# Designing a minibinder against a Halothiobacillus DNA primase

The target was a DNA primase from an unclassified Halothiobacillus, possibly a single domain of that protein.

Target sequence: MNNFDFLGIDGFLSRLDGVKRTGPGKWIAKCPTRNERTASLSIKQTDDGRILLHDFGGSDAGEVITALGLSWIHLIPPHLRNNRSYSPAERQGHDAKAALNAIYSAAIIVRICGNKLIEGQGLDQPDHHALRRAVHDISTALDGVRGVLHG

Starting binder, 82 residues: NYYTMAMQVLDQLVENGPISDADDDAEVDPESLKSYTLTELVSLAFFIKSKNVKRSIAEVLAERAGSGISPDELFEDLEVLN

The site centred on a helical target surface, where Tyr104, Ile108, Ile109 and Ile112 offered nonpolar packing among polar and charged residues such as Asn101, Ser105, Arg111, Asn115 and Glu119. The starting binder also reached a second target region around His54 and Trp72.

All structures and effects on binding were computed rather than measured. Each variant was built from and compared with the reference, meaning the best design so far, and every mutation was on the binder.

## Variant 1

The Val9→Ile + Thr39→Ser mutant was predicted to bind much as the reference did, and was not kept. Position 9 had no steady target contact with either side chain. In helix 3, Thr39 had rested against target Arg133, whereas the smaller serine only grazed Ile109, Ala130 and Arg133. The threonine methyl seemed dispensable.

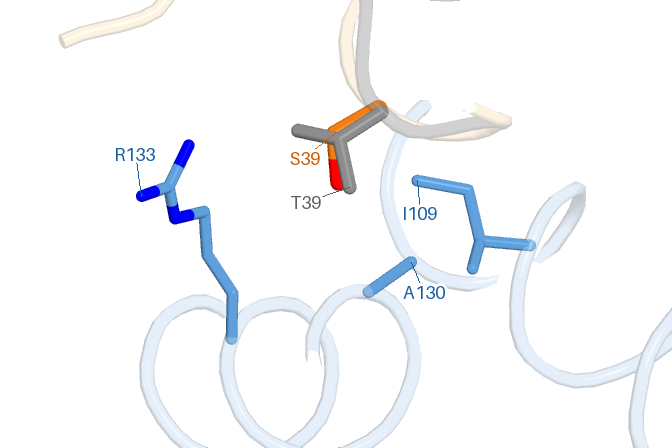
Thr39→Ser beside target Ile109, Ala130 and Arg133, with the old side chain gray, the new one orange and target residues blue. Throughout, dashed lines are the polar contacts of just the one model drawn; a bond that most other predictions lack is treated as absent in the text.

## Variant 2

Pro18→Lys + Phe46→Asn on the binder: predicted binding went up, and this became the reference. Loop position 18 stayed out of the interface. In helix 3, Phe46 had leaned on target Asn101, and asparagine hydrogen-bonded to it instead. An amide plausibly suited this polar patch better than a nonpolar ring, although neither mutation was tested alone.

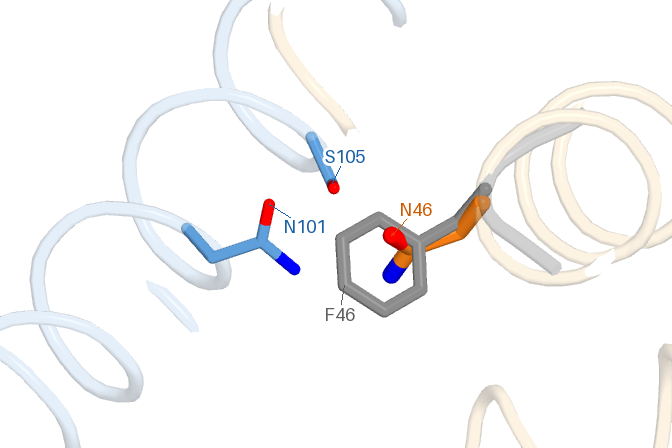
Phe46→Asn beside target Asn101 and Ser105.

## Variant 3

For Tyr2→Gln + Thr37→Ile + Asn46→Ser, the computed strength of binding shrank sharply. Tyr2 had lightly touched target Arg133 and Asp137, Thr37 had brushed Pro126, and Asn46 had hydrogen-bonded to Asn101. The mutant could not be placed reliably on the target, so its contacts and the cause of the loss remained unknown.

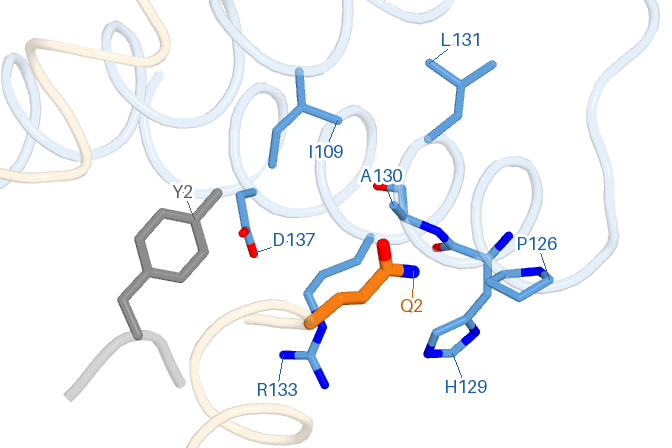
Tyr2→Gln overlaid on the reference complex, near target residues including Arg133 and Asp137.

## Variant 4

The Gly68→Ser + Glu73→Arg variant was expected to bind about as well as the reference, which stayed. The binder's loop lost its hydrogen bonds to target Glu119, while Ser68 formed one with Asn115. Arg73 replaced a salt bridge to target Arg111 with neighbouring positive charges. Either that bridge mattered little or the serine compensated.

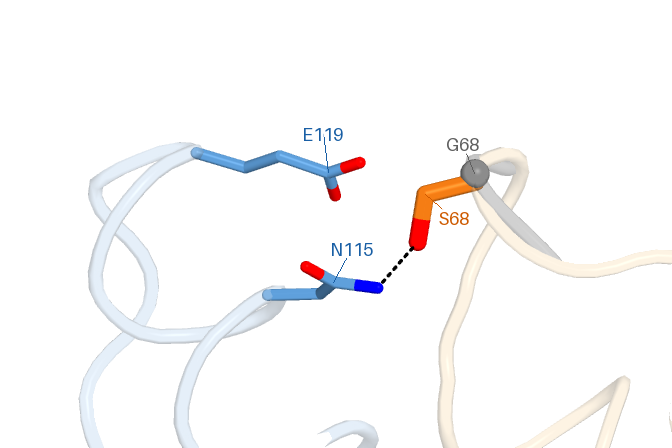
Gly68→Ser beside target Asn115 and Glu119.

## Variant 5

After Asn1→Arg + Val42→Leu + Glu73→Ala, the modelled affinity was lower. Val42, in helix 3, had sat against target Ser105 and Ile109; leucine met Ile108 and Ile109, and the binder moved. Ala73 gave up the salt bridge to target Arg111, and Arg1 lost a faint contact with Arg133. Leucine may have been too long, but its effect was not isolated.

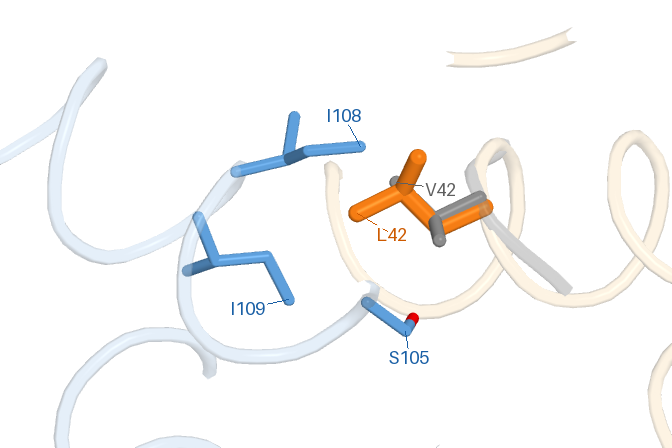
Val42→Leu beside target Ser105, Ile108 and Ile109.

## Variant 6

The Arg64→Glu + Val80→Phe mutant was classed as roughly neutral for predicted affinity and was set aside. Arg64 had skimmed target Ile112 and Lys116. Glutamate formed a salt bridge with Lys116 but approached the negative target Asp127, so attraction and repulsion may have cancelled. Phe80 lay against target Tyr104, as valine had.

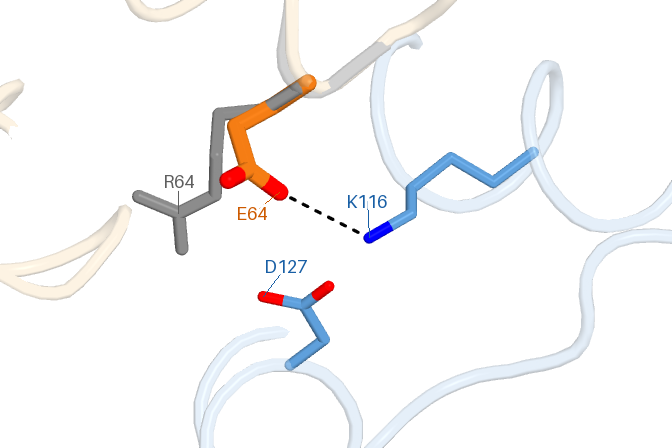
Arg64→Glu beside target Lys116 and Asp127.

## Variant 7

The Asn1→Ser + Ala6→Gly + Val14→Met mutant was predicted to bind more avidly and became the reference. Position 1 exchanged a marginal contact with target Arg133 for one with Trp72, and positions 6 and 14 had no lasting contact before or after. These contacts did not explain the gain. It may have been indirect, since binder Tyr2 gained packing against target Ala102 and Asp137, and binder Met5 against Trp72.

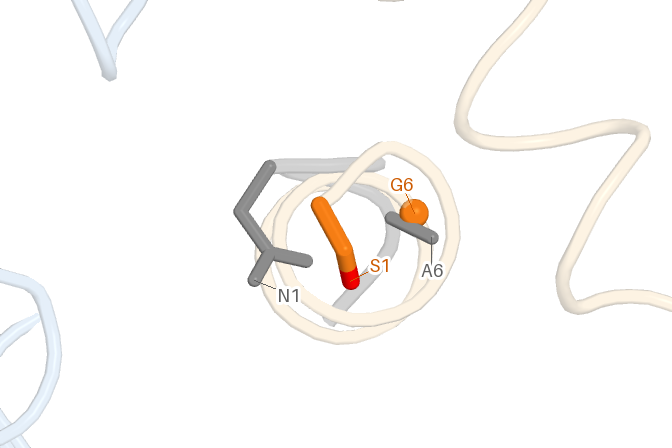
Asn1→Ser + Ala6→Gly, with no target residue near enough to draw.

## Variant 8

Val42→Gly + Glu73→Ile on the binder: computed binding fell far below the reference. Glycine, which has no side chain, lost valine's packing against target Ser105 and Ile109, and may also have destabilized helix 3. Position 73 only grazed target Arg111 before and after, making position 42 the likelier cause.

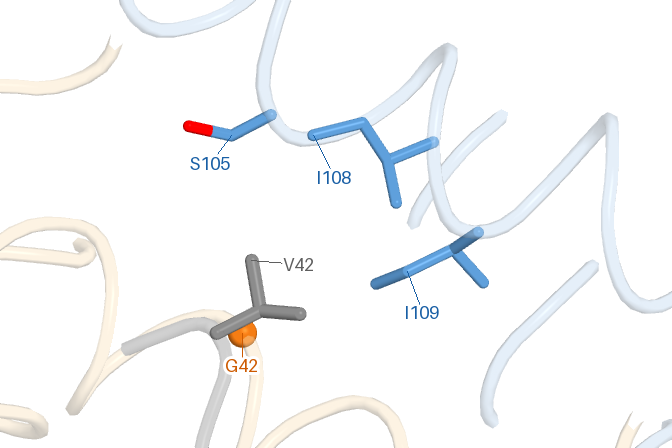
Val42→Gly beside target Ser105, Ile108 and Ile109.

## Variant 9

For Gln8→Asn + Thr39→Ser + Asn46→Lys, the predicted strength of binding roughly persisted, and the reference stood. Asn8 stayed against target Trp72 but traded packing on Leu52 for hydrogen bonds to the backbone of Ile51 and Leu53. Ser39 loosened the contact with target Arg133. Asn46 had bonded to both target Asn101 and Ser105 in this reference, and lysine retained only the latter. Gains and losses apparently balanced.

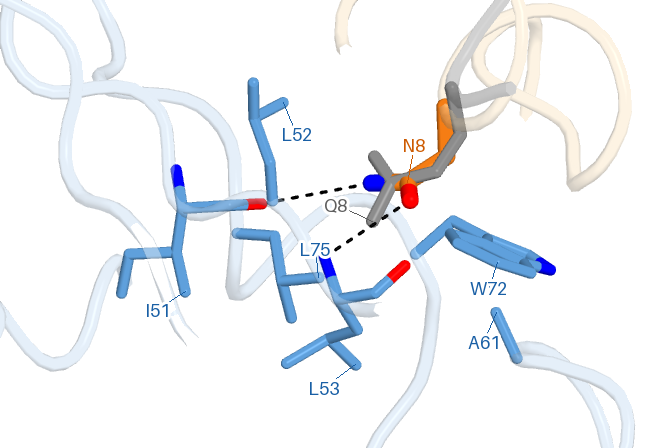
Gln8→Asn among target residues including Ile51, Leu52, Leu53 and Trp72.

## Variant 10

The Ser35→Gln + Ile69→Tyr variant was expected to bind about as tightly as the reference and was not adopted. Gln35 replaced a hydrogen bond to target His54 with packing. Tyr69 kept isoleucine's contacts with target Arg111 and Ile112 and reached Ile108 instead of Asn115, suggesting that this loop position had room for a ring.

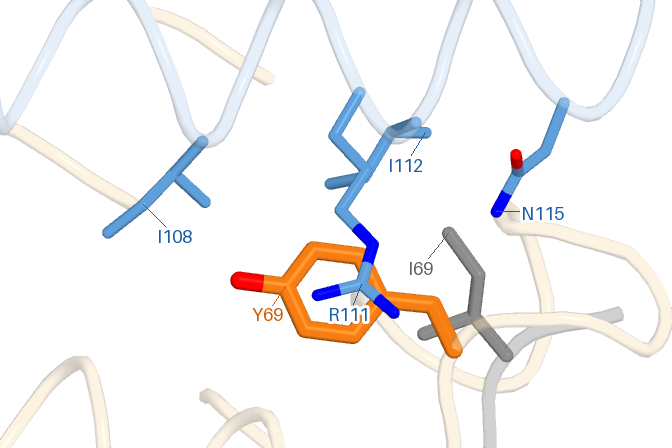
Ile69→Tyr beside target Ile108, Arg111, Ile112 and Asn115.

## Variant 11

After Tyr36→Leu + Val80→Ala, the computed affinity was higher, and this became the reference. Leu36 gave up tyrosine's contact with target His54, while Ala80 still met Tyr104. The binder shifted: its helix 1 let go of target Trp72, and its Val42 gained contact with Ile108. The smaller side chains may together have let it settle better onto the target's helical face.

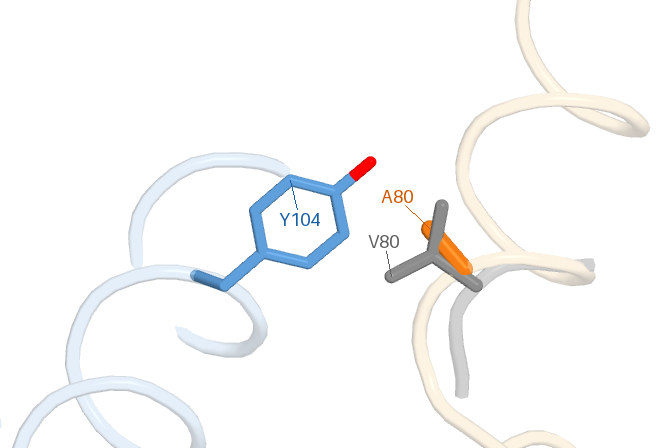
Val80→Ala beside target Tyr104.

## Variant 12

The Met14→Ile + Asp29→Glu mutant was predicted to be affinity-reducing. Neither position engaged the target steadily before or after. The binder moved, and its helix 1 picked up contacts with target Trp72, Ile76 and Arg81, which left the decline unexplained.

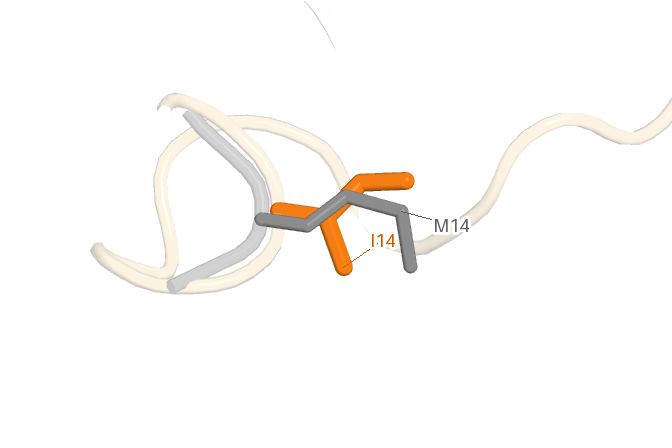
Met14→Ile, with no target residue close enough to show.

## Variant 13

The Tyr3→Phe + Asp11→Arg mutant was predicted to bind much like the reference, which was retained. Unlike the tyrosine, Phe3 nestled against target Leu7, Arg15, Leu70 and His74 as the binder repositioned. Position 11 remained disengaged. Extra packing outside the main site brought no evident benefit.

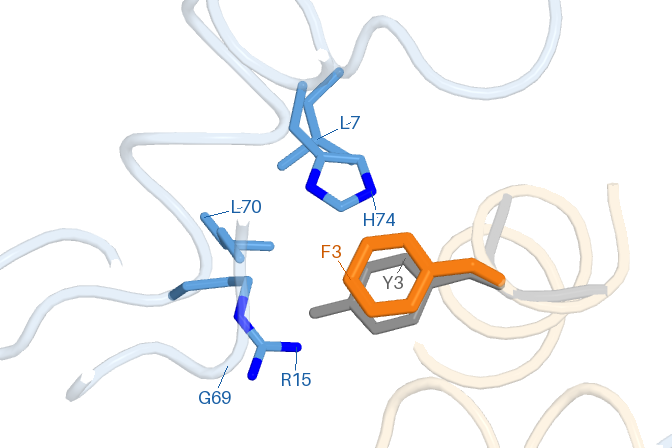
Tyr3→Phe beside target Leu7, Arg15, Gly69, Leu70 and His74.

## Variant 14

Arg64→Phe + Leu74→Met on the binder: modelled binding dropped steeply. Arg64 had made glancing contact with target Ile112 and Lys116, and Leu74 with Ile108, Arg111 and Ile112. No trustworthy arrangement of the mutant complex emerged, and those light contacts did not account for so large a loss.

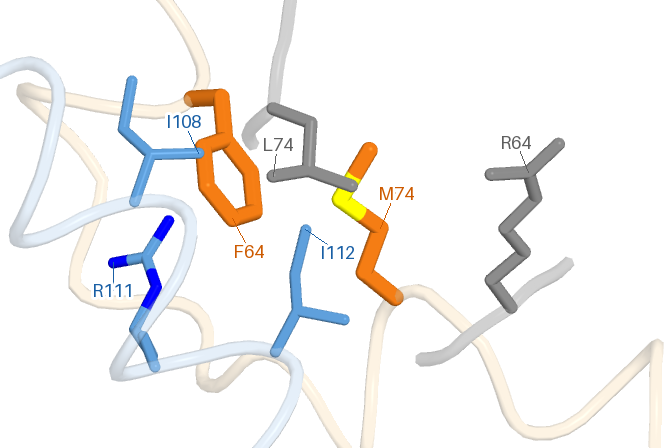
Arg64→Phe + Leu74→Met overlaid on the reference complex, with target Ile108, Arg111 and Ile112.

## Variant 15

For Ser20→Lys + Leu38→Trp, the expected strength of binding shrank greatly. Position 20 stayed off the interface. Trp38 kept leucine's target partners, Ile109, Ile112, Asp127 and Ala130, and added a hydrogen bond to Asp127. However, the binder shifted, losing its Val42 contact with target Ile108 and backbone hydrogen bonds to Asn115 and Glu119. The bulky indole probably pried neighbouring contacts apart.

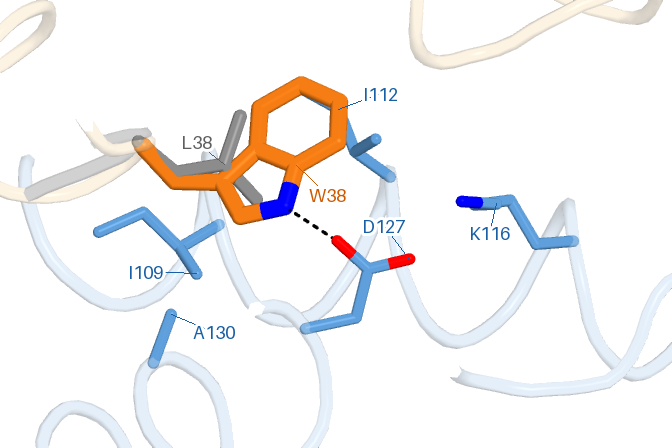
Leu38→Trp beside target Ile109, Ile112, Lys116, Asp127 and Ala130.

## Variant 16

The Glu76→Gln + Leu81→Tyr variant was predicted to bind less tightly than the reference. Position 76 had no regular target partner in either form. Tyr81 lay against target Tyr104 and Ser105, as leucine had, and also hydrogen-bonded to Ser105. The binder moved, so accommodating the ring may have cost more than the bond returned.

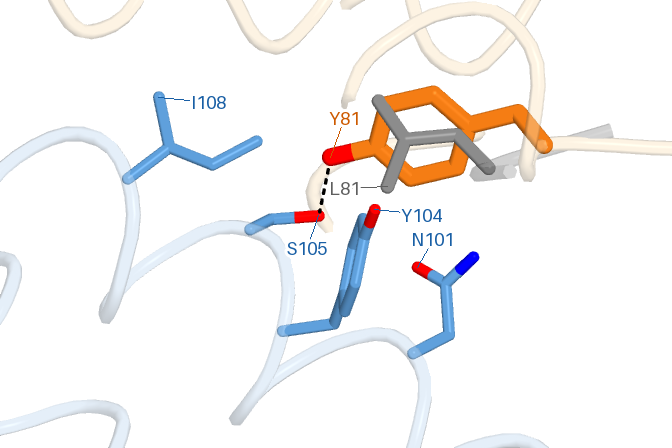
Leu81→Tyr beside target Asn101, Tyr104, Ser105 and Ile108.

## Variant 17

After Val42→Met + Glu76→Arg + Asp77→Asn, the computed affinity was lower. Met42 retained contact with target Ser105, Ile108 and Ile109, and position 76 stayed free. Asn77 lost aspartate's salt bridge to target Arg111 and its packing against Ile108, bonding instead through its backbone to Tyr104. The missing charge, the longer side chain at 42, or both could have been responsible.

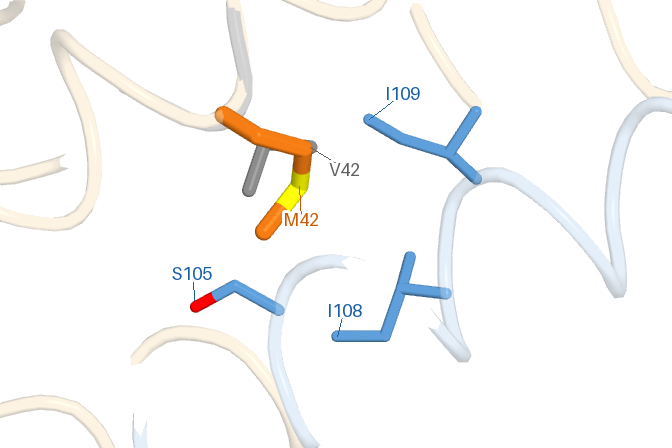
Val42→Met beside target Ser105, Ile108 and Ile109.

## Variant 18

The Tyr3→Ile + Phe47→Ile + Ala65→Leu mutant was computed to be strongly affinity-reducing. Ile3 gained contact with target Gly69, while position 47 remained uninvolved. In helix 4, Ala65 had fitted against target Ile112, with its backbone hydrogen-bonded to Asn115. Leucine met Ile112 and Lys116 but lost that bond, and binder Ser67 and Gly68 lost their backbone bonds to target Glu119. Added bulk likely displaced the loop.

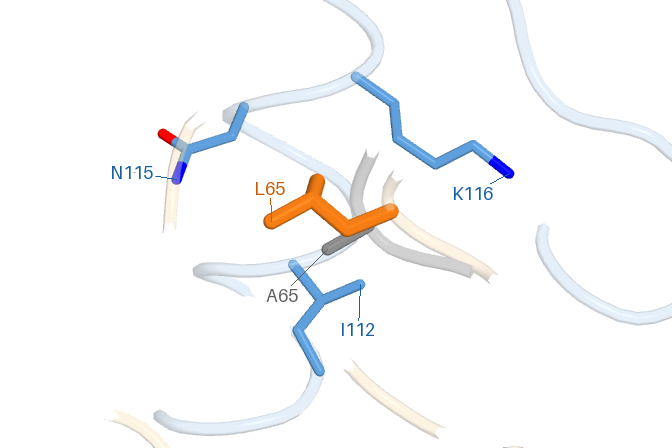
Ala65→Leu beside target Ile112, Asn115 and Lys116.

## Variant 19

The Ser20→Trp + Ala65→Tyr mutant was expected to bind less avidly than the reference. Trp20 reached target Phe56, where serine had no partner. Tyr65 stayed against target Ile112 and hydrogen-bonded to Asp127 rather than Asn115. Binder Ser67 lost target Glu119, and binder Val42 lost Ile108, again suggesting that a large residue at 65 disturbed the surrounding fit.

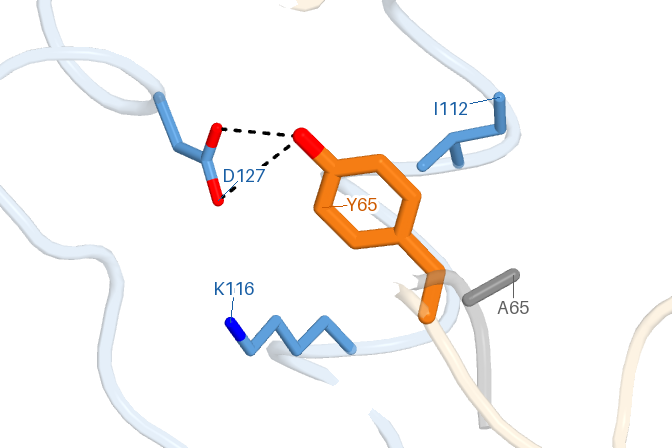
Ala65→Tyr beside target Ile112, Lys116 and Asp127.

## The final design

Variant 11 was the best overall, with a confidently modelled interface and far better predicted binding than the start. It carried Asn1→Ser + Ala6→Gly + Val14→Met + Pro18→Lys + Tyr36→Leu + Phe46→Asn + Val80→Ala.

Final sequence: SYYTMGMQVLDQLMENGKISDADDDAEVDPESLKSLTLTELVSLANFIKSKNVKRSIAEVLAERAGSGISPDELFEDLEALN

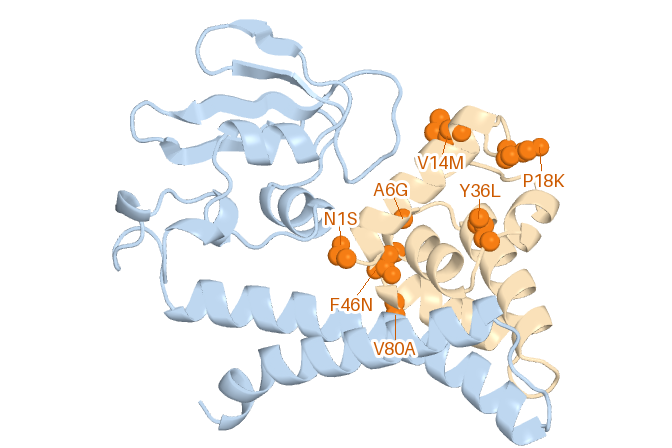
The final complex, with the target pale blue, the binder pale orange and side chains that differ from the start as orange spheres.

## What this target wanted from a binder

The predictions favored compact nonpolar side chains over the target's Ile108, Ile109 and Ile112 patch, notably binder Leu38, Val42 and Ala65, supported by Leu61 and Ile69. Binder Ala80 and Leu81 covered target Tyr104, and binder Thr39 rested on Arg133.

Around that core, they favored matched polar partners: binder Asn46 for target Asn101 and Ser105, binder Tyr2 for Asp137, and the binder's Ser67–Gly68 loop for Glu119. Acidic binder residues at 73 and 77 paired with target Arg111, although the charge at 73 appeared replaceable in one variant.

Because mutations always came in groups, individual preferences remained inferences. The predictions argued against extra bulk at binder positions 38, 65 and 81, against glycine or longer chains at 42, and against neutralizing Asp77. They gave no consistent reward for contacts outside the main site, and favored preserving the close helical fit over adding a hydrogen bond with a large ring.